User: The target is a bacterial ABM domain-containing protein: MIVAAFKYKVNPEFQEEFEGLYSYARKHVSMIEGYDGHEVYNGENGHNMLVVYFKDKDSFLIWDEHPEHKKYKERGKTEIFESYDVSVGEVFERHTK

The starting binder is a nanobody: QVQLQESGGGLVQAGGSLRLSCAASGRTLDNYIVGWFRQAPGKEREFVAAILVRYGYTNYADSVKGRFTISRDNAKNTVYLQMNSLKPEDTAVYYCAADDLYDPSDEYDYWGQGTQVTVSS

Predicted starting complex, target first:
């Protein structure tokens, strides 16, 4: 299992553009074989976290290396996000209730 | 904005095949997920299959997986549902619908009028 954790804060002047790109991204990734769900956490002062789950690394790479996703990631890094922090890891232990 | 028209329904014997078409006008389907749904008399509308038109990713309900294939022809702005190994329980009105990738809503906002599929034993 792969977990991608994306912490971000959107620059307010790009909020509408972000909402469109987020809608695209969420709907696109949900149709990739090996997608295993996502969660969004909206924190204080516009600090948010998106967590996306994939069955394996190959499934994650289909998403991560997609040309359109790369294009939108670059726009995010340069203008849309005021800040961001991305961590991708392989899960070696998980506990749920 | 986008108008959808289904065609290809009809009467077929069990084990037979039909191909449904969902032709779109007004806008190209490139930025849409197109889904097929069906509704039998007295039952709720249920999901059948979907395609992310630009990239061709597909998803199927378990009840049709392996028998139905959703596909697209971008030049004709049309999505197809190839239905093989049809069963009487596949009898329903089939609808195509479109969901805009850039709309935050998960709702399919554009619907065709439906085409009847009847599978006789």
């Amino acid at each position: 299992m792969i977990v991608a954790a994306f912490k971000y804060k959107v620059n307010p002047e790009f909020q509408e553009e972000f909402e469109g790109l987020y809608s695209y991204a969420r709907k696109h990734v949900s149709m990739i074989e090996g997608y295993d769900g996502h969660e969004v956490y909206n924190g204080e002062n516009g600090h948010n976290m998106l967590v996306v789950y994939f069955k394996d690394k190959d499934s994650f790479l289909i998403w991560d290396e997609h040309p359109e996703h790369k294009k939108y990631k670059e726009r995010g890094k340069t203008e849309i996000f005021e800040s961001y922090d991305v961590s991708v890891g392989e899960v070696f232990e998980r506990h749920t209730k | 904005q986008v108008q959808l028209q289904e065609s290809g329904g009809g009467l077929v014997q069990a084990g037979g095949s039909l191909r449904l078409s969902c032709a779109a006008s007004g806008r190209t389907l490139d930025n849409y997920i197109v889904g097929w749904f069906r509704q039998a008399p007295g039952k709720e509308r249920e999901f059948v299959a979907a395609i992310l038109v630009r990239y061709g990713y597909t998803n199927y309900a378990d009840s049709v997986k392996g028998r139905f294939t959703i596909s697209r022809d971008n030049a004709k702005n049309t999505v197809y549902l190839q239905m093989n190994s049809l069963k009487p329980e596949d009898t329903a009105v089939y609808y195509c619908a479109a969901d805009d990738l850039y709309d935050p809503s998960d709702e399919y906002d554009y619907w065709g009028q439906g085409t009847q599929v009847t599978v006789s034993s």

How does it sit on the target?

Model: It lies against a mostly helical surface. With each chain numbered sequentially, not by an antibody scheme, binder I33 in CDR1 and L52 and Y57 in CDR2 gather around target M31, while binder Y55 reaches target Y24, H28 and H66. CDR3 runs along the target helix from G20 to K27, making hydrogen bonds that involve the backbone. Its D99 and D106 form salt bridges with target K27 and R26, respectively.

All structures and binding effects here are computed, with nothing measured in an experiment.

User: Taking this design as the parent, what do L52T, R54Y and N59D do together?

Model: They are predicted to impair binding. In the parent, L52 rests against target H28 and M31, while the other two positions only graze the target. The mutant cannot be placed reliably. Shortening the leucine may cost hydrophobic packing, but no substitution is isolated.

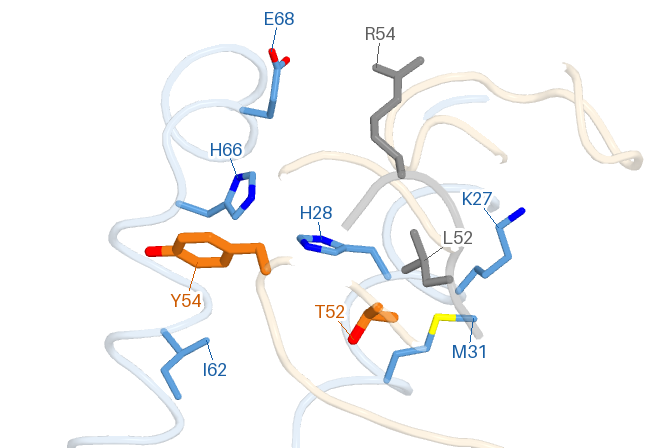
L52T and R54Y near target H28, M31 and E68, with old side chains gray, new ones orange and target residues blue. Dashes in these pictures mark polar contacts in a single prediction; a bond that most other predictions lack is treated as absent in the text.

User: What about D99G alone?

Model: This mutant ranks lower. Binder D99 pairs with the positive charge of target K27, which glycine cannot do. No clear pose emerges, so the lost salt bridge and a floppier loop are both plausible causes.

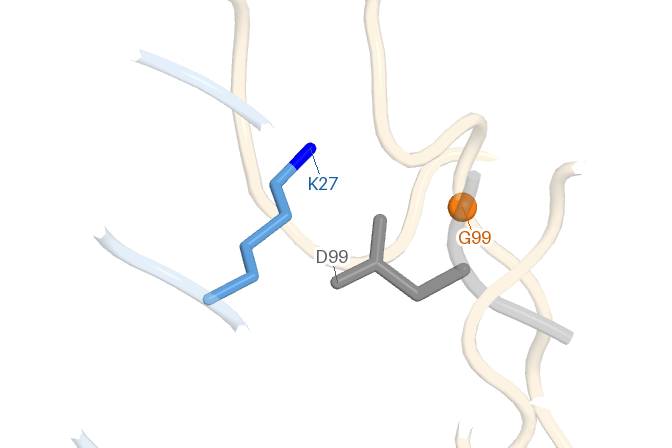
D99G beside target K27.

User: And I33L, L101I and D106R?

Model: Predicted binding is weaker. The parent's I33 and L101 both touch target K27, and its D106 pairs with target R26. The new arrangement is uncertain, but arginine could repel that R26, and the reshaped hydrophobic side chains may fit less well.

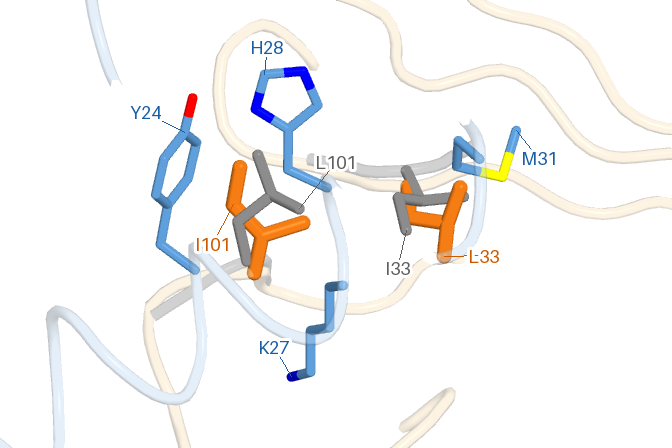
L101I and I33L with target Y24, K27, H28 and M31.

User: How do Y55V, N59L and D103N fare?

Model: The combination ranks lower. Beforehand, binder Y55 hydrogen-bonds to target Y24, binder N59 brushes target M31, and binder D103 has backbone hydrogen bonds with target S23 and K27. Without a dependable pose for the mutant, the cause stays open.

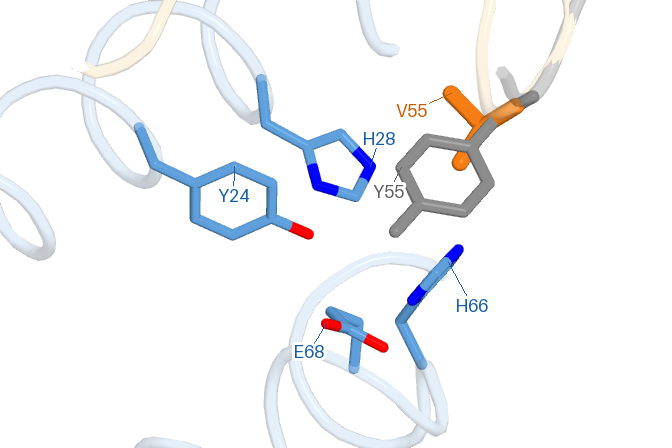
Y55V laid onto the parent's pose, near target Y24, H28 and H66.

User: What happens with I33Y, A50K and P104D?

Model: These are predicted to impair binding. Binder I33 and A50 lie by target M31, and binder P104 has a backbone hydrogen bond with target R26. Larger side chains might crowd the methionine, though the mutant's placement is too doubtful to show it.

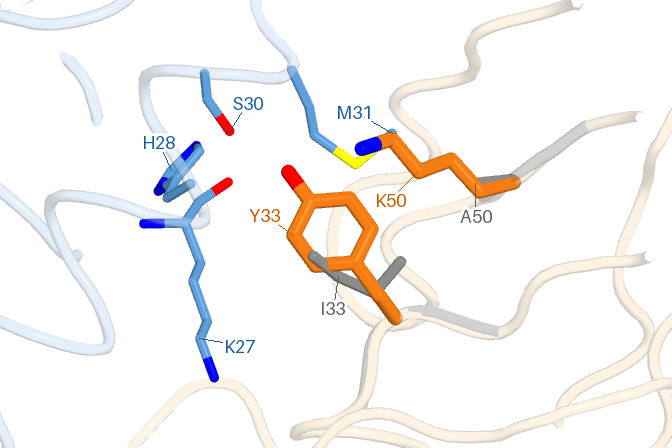
I33Y and A50K laid onto the parent's pose, around target K27, S30 and M31.

User: What does Y55V do by itself?

Model: It ranks about the same, so the parent stays. Valine keeps contact with target H66 but gives up the hydrogen bond to target Y24 and the packing on H28. Those interactions seem to add little, and the earlier loss involving Y55V probably needed N59L, D103N or both.

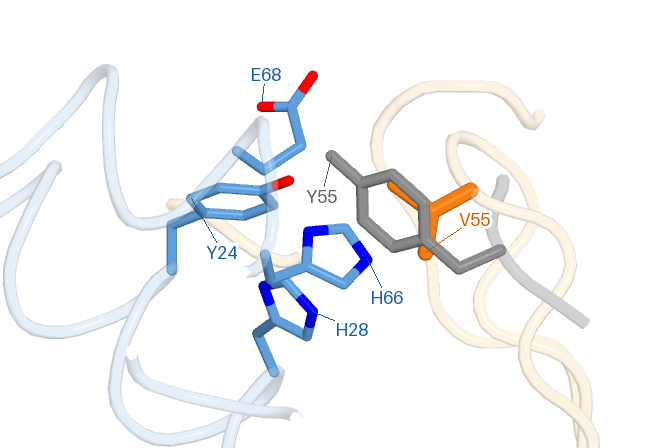
Y55V with target Y24, H28, H66 and E68.

User: What about Y102W, D103S and P104R?

Model: They are predicted to improve binding, and this mutant becomes the parent. Binder W102 loses tyrosine's hydrogen bond to target Y72 but covers target L21 as well as G20 and Y24. Binder S103 preserves the backbone hydrogen bonds, and R104 adds a salt bridge to target E19. Broader packing and complementary charge could both contribute.

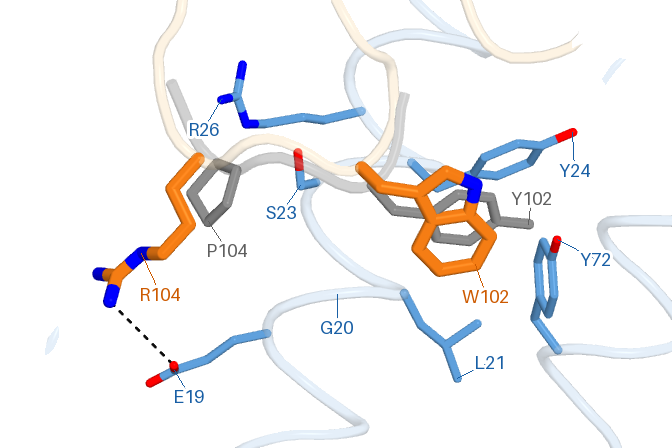
Y102W and P104R with target E19, G20, L21, Y24 and Y72.

User: From there, how do L52A, Y55F and S103N compare?

Model: The mutant ranks lower, and its pose is unresolved. Alanine would reduce packing against target H28 and M31, while phenylalanine lacks the hydroxyl that bonds to target Y24. Asparagine at binder 103 again accompanies a loss, but again in company.

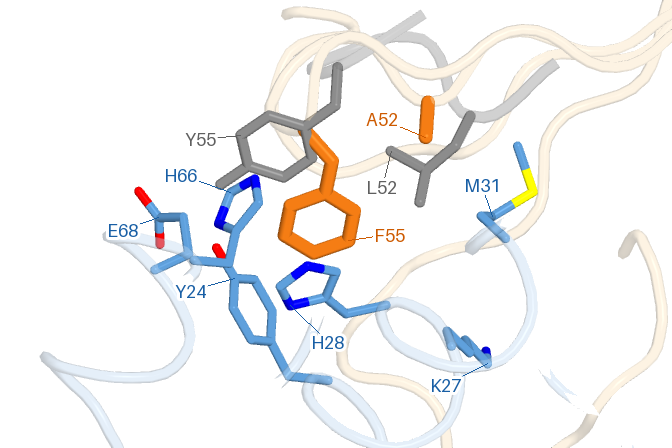
Y55F and L52A near target Y24, H28 and M31.

User: And Y57W on its own?

Model: Predicted binding is much weaker. Binder Y57 lies against target H28, M31 and I32, and with tryptophan there is no trustworthy pose. The larger ring may not fit among its present neighbors.

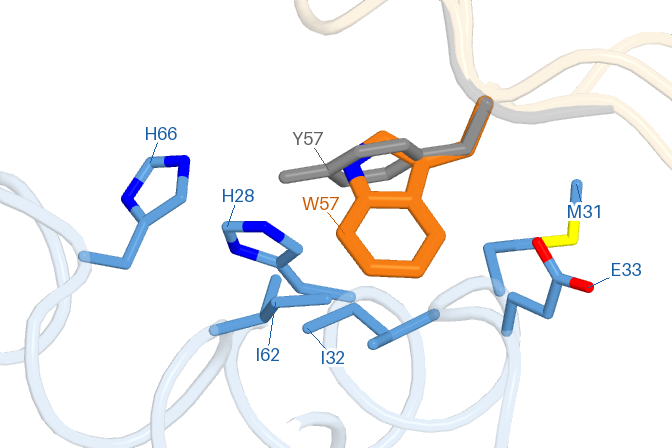
Y57W laid onto the parent's pose, by target H28, M31 and I32.

User: What if Y57W comes with Y55E and S105N?

Model: That mutant ranks higher, and all three substitutions carry forward. Binder W57 keeps tyrosine's contacts and extends to target I62 and H66. Binder E55 trades the hydrogen bond with target Y24 for bonds to target H28 and H66, whose imidazole rings can donate to a carboxylate. Binder N105 retains the backbone bond with target K27. Tryptophan's value apparently depends on its surroundings.

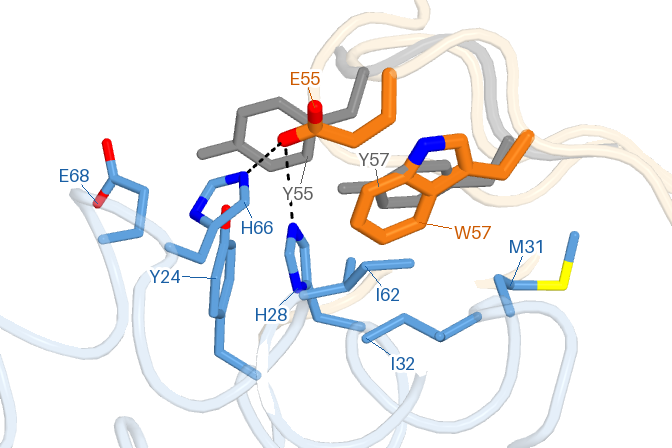
Y57W and Y55E with target H28, M31, I62 and H66.

User: What does the reversal E55Y do in this parent?

Model: It is predicted to impair binding sharply. The carboxylate that bonds to target H28 and H66 is gone, and the binder has no settled position. Both mutants pairing Y55 with W57 fare badly, suggesting that the two rings compete for room where glutamate and tryptophan fit together.

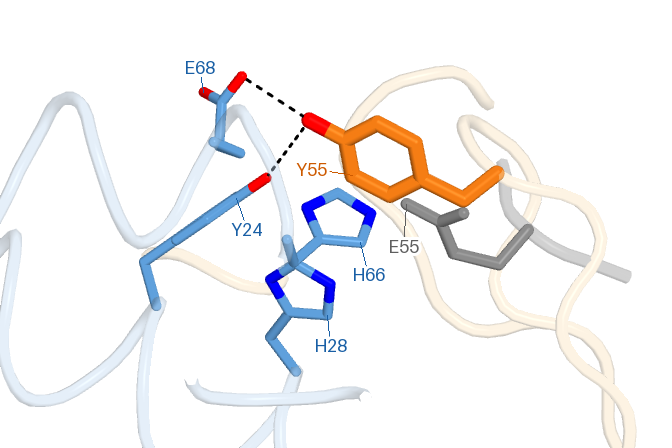
E55Y beside target Y24, H28 and H66.

User: And E55Y together with W102D and R104D?

Model: This ranks far lower, with no reliable pose. Besides restoring the suspect pair of rings, it removes the indole lying on target G20, L21, Y24 and, in this parent, Y72. It also swaps the partner of target E19 for a like charge. Their separate costs are unknown.

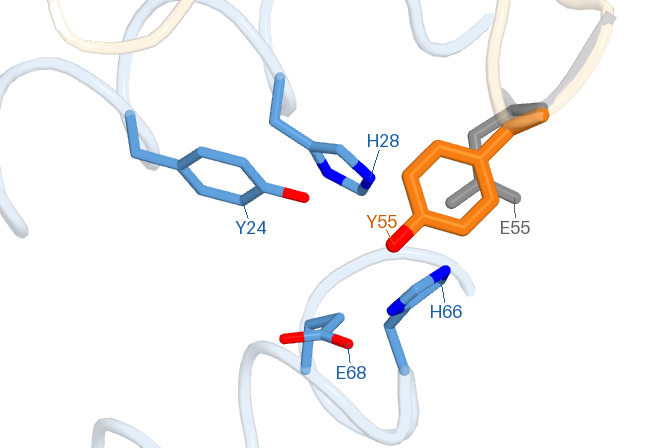
E55Y laid onto the parent's pose, near target H28, H66 and E68.

User: How about W57L, R104D and N105Y?

Model: Binding is predicted to be weaker. Of tryptophan's broad patch, leucine keeps only target M31. Binder D104 loses the salt bridge to target E19, and binder Y105 makes no lasting contact. Binder E55 also shifts, gaining a bond to target Y24 but nearing the negative target E68. Poorer packing and charge matching probably share the blame.

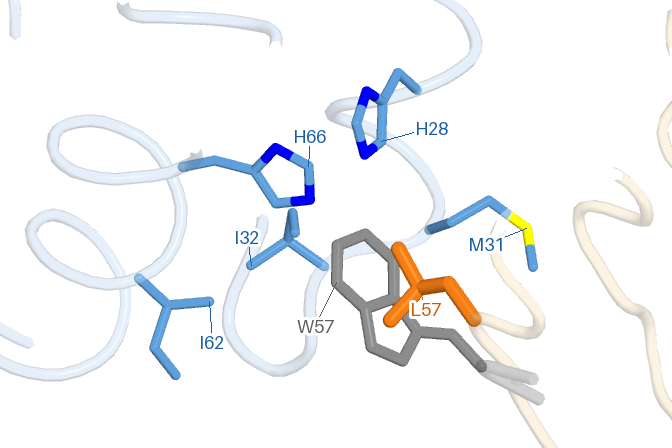
W57L with target H28, M31, I32, I62 and H66.

User: What comes of I33V, L52S and R54V?

Model: The mutant ranks far lower. The parent's I33 and L52 cover target K27, H28 and M31, and its R54 now forms a salt bridge with target E68. The new contacts are uncertain, but trimming both hydrophobic side chains may leave the methionine poorly enclosed.

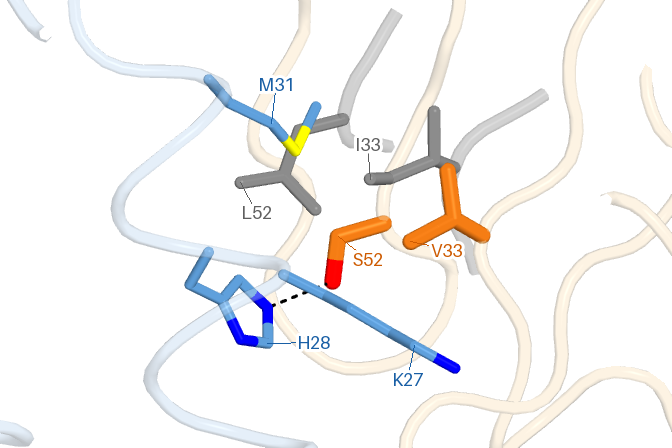
L52S and I33V near target K27, H28 and M31.

User: And W57L, D100E and W102D?

Model: Predicted binding is far weaker. Binder L57 holds only target M31 and I32, and binder D102 merely skims target S23. Binder E100 keeps its backbone bond with target K27, but neighboring L101 and S103 lose theirs with target Y24 and K27. The tryptophans may therefore help seat the loops as well as bury surface.

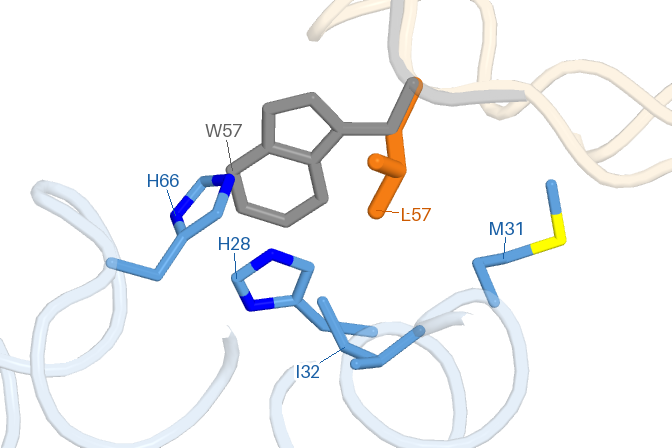
W57L near target M31 and I32, with the parent laid onto the new pose.

User: What do N59D, L101K and D106T give?

Model: They are predicted to impair binding, and the nanobody sits differently. Binder 101 leaves target Y24 and K27 for a salt bridge with target E16. Binder D59 moves from target M31 to Y24 and the like-charged E68, while binder T106 lacks the pairing with target R26. The new contacts apparently do not repay those lost.

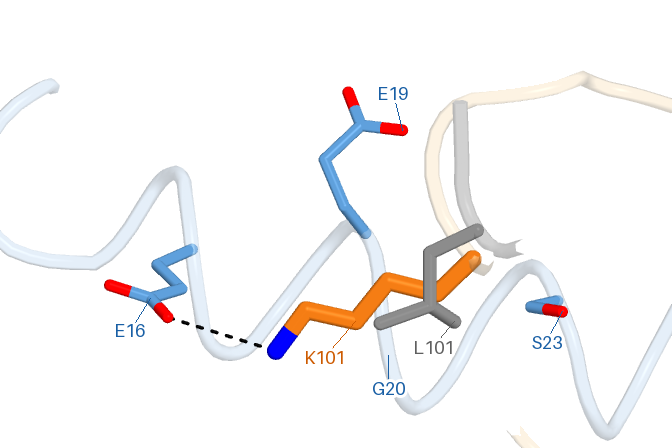
L101K near target E16, E19 and G20, with the parent laid onto the new pose.

User: What about E55W, W57Y and R104P?

Model: This mutant ranks lower, also in a changed pose. Binder 55 and 57 leave target H28 and H66, with W55 moving to target E16, E17 and G20, and Y57 packing against target L21, Y24 and Y72. Proline loses arginine's hold on target E19. With so much rearranged, no single cause stands out.

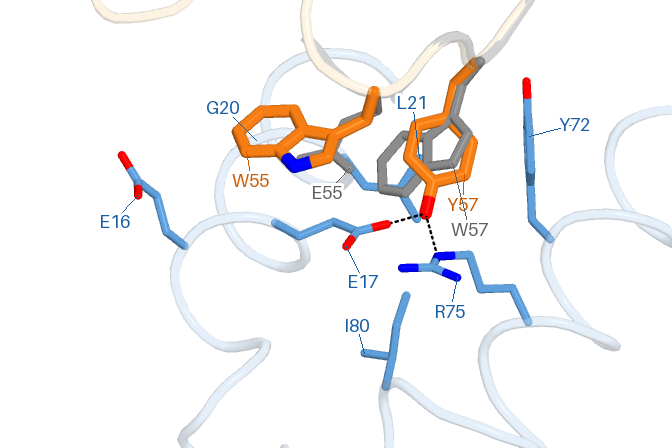
W57Y and E55W near target E17, L21 and Y72, with the parent laid onto the new pose.

User: And R54S alone?

Model: It is predicted to improve binding and is kept. Binder R54 has a salt bridge with target E68, whereas serine makes no persistent contact, so the contacts do not explain the gain. Possibly the bridge returns less than it costs to desolvate and immobilize the arginine.

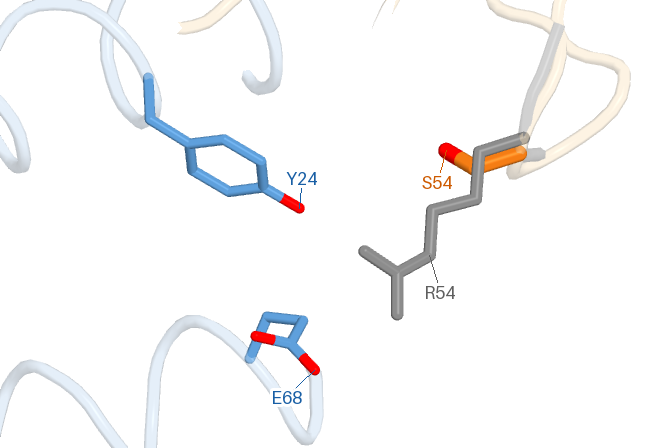
R54S with target Y24 and E68.

User: Which design ranks highest overall?

Model: The one carrying R54S, Y55E, Y57W, Y102W, D103S, P104R and S105N: QVQLQESGGGLVQAGGSLRLSCAASGRTLDNYIVGWFRQAPGKEREFVAAILVSEGWTNYADSVKGRFTISRDNAKNTVYLQMNSLKPEDTAVYYCAADDLWSRNDEYDYWGQGTQVTVSS

It ranks far higher than the start, with moderate confidence in its predicted interface.

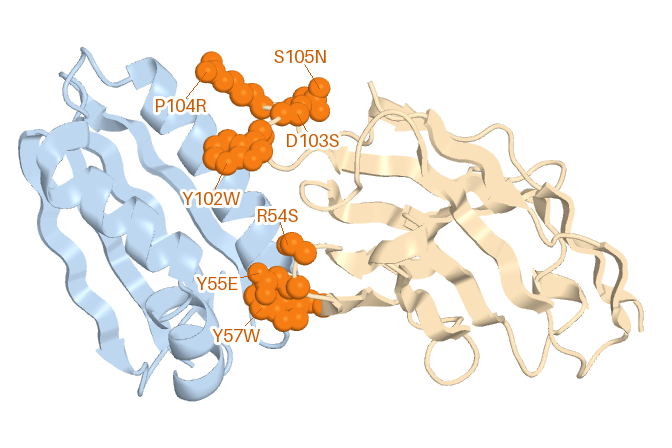
The final complex, with the target pale blue, the binder pale orange and side chains that differ from the start as orange spheres.

User: What does this target want from a binder?

Model: The predictions favor hydrophobic cover on two patches. Binder I33, L52 and W57 surround target M31, while binder L101 and W102 lie against target Y24. W57 is favored alongside E55, which hydrogen-bonds to target H28 and H66.

They also favor matched charges along CDR3: acidic D99 and D106 opposite target K27 and R26, and basic R104 opposite target E19 and, in the final design, E16. Of these, only D99 is changed in isolation. Binder 100, 103 and 105 contribute backbone hydrogen bonds, so loop shape probably matters there. At binder 54, a small serine is preferred to arginine despite the lost salt bridge.

The clearest things the predictions disfavor are Y55 beside W57 and glycine at binder 99. Combined substitutions also argue against shrinking binder 33, 52 or 57, or putting charge at 101 or 102, acid at 104 or arginine at 106.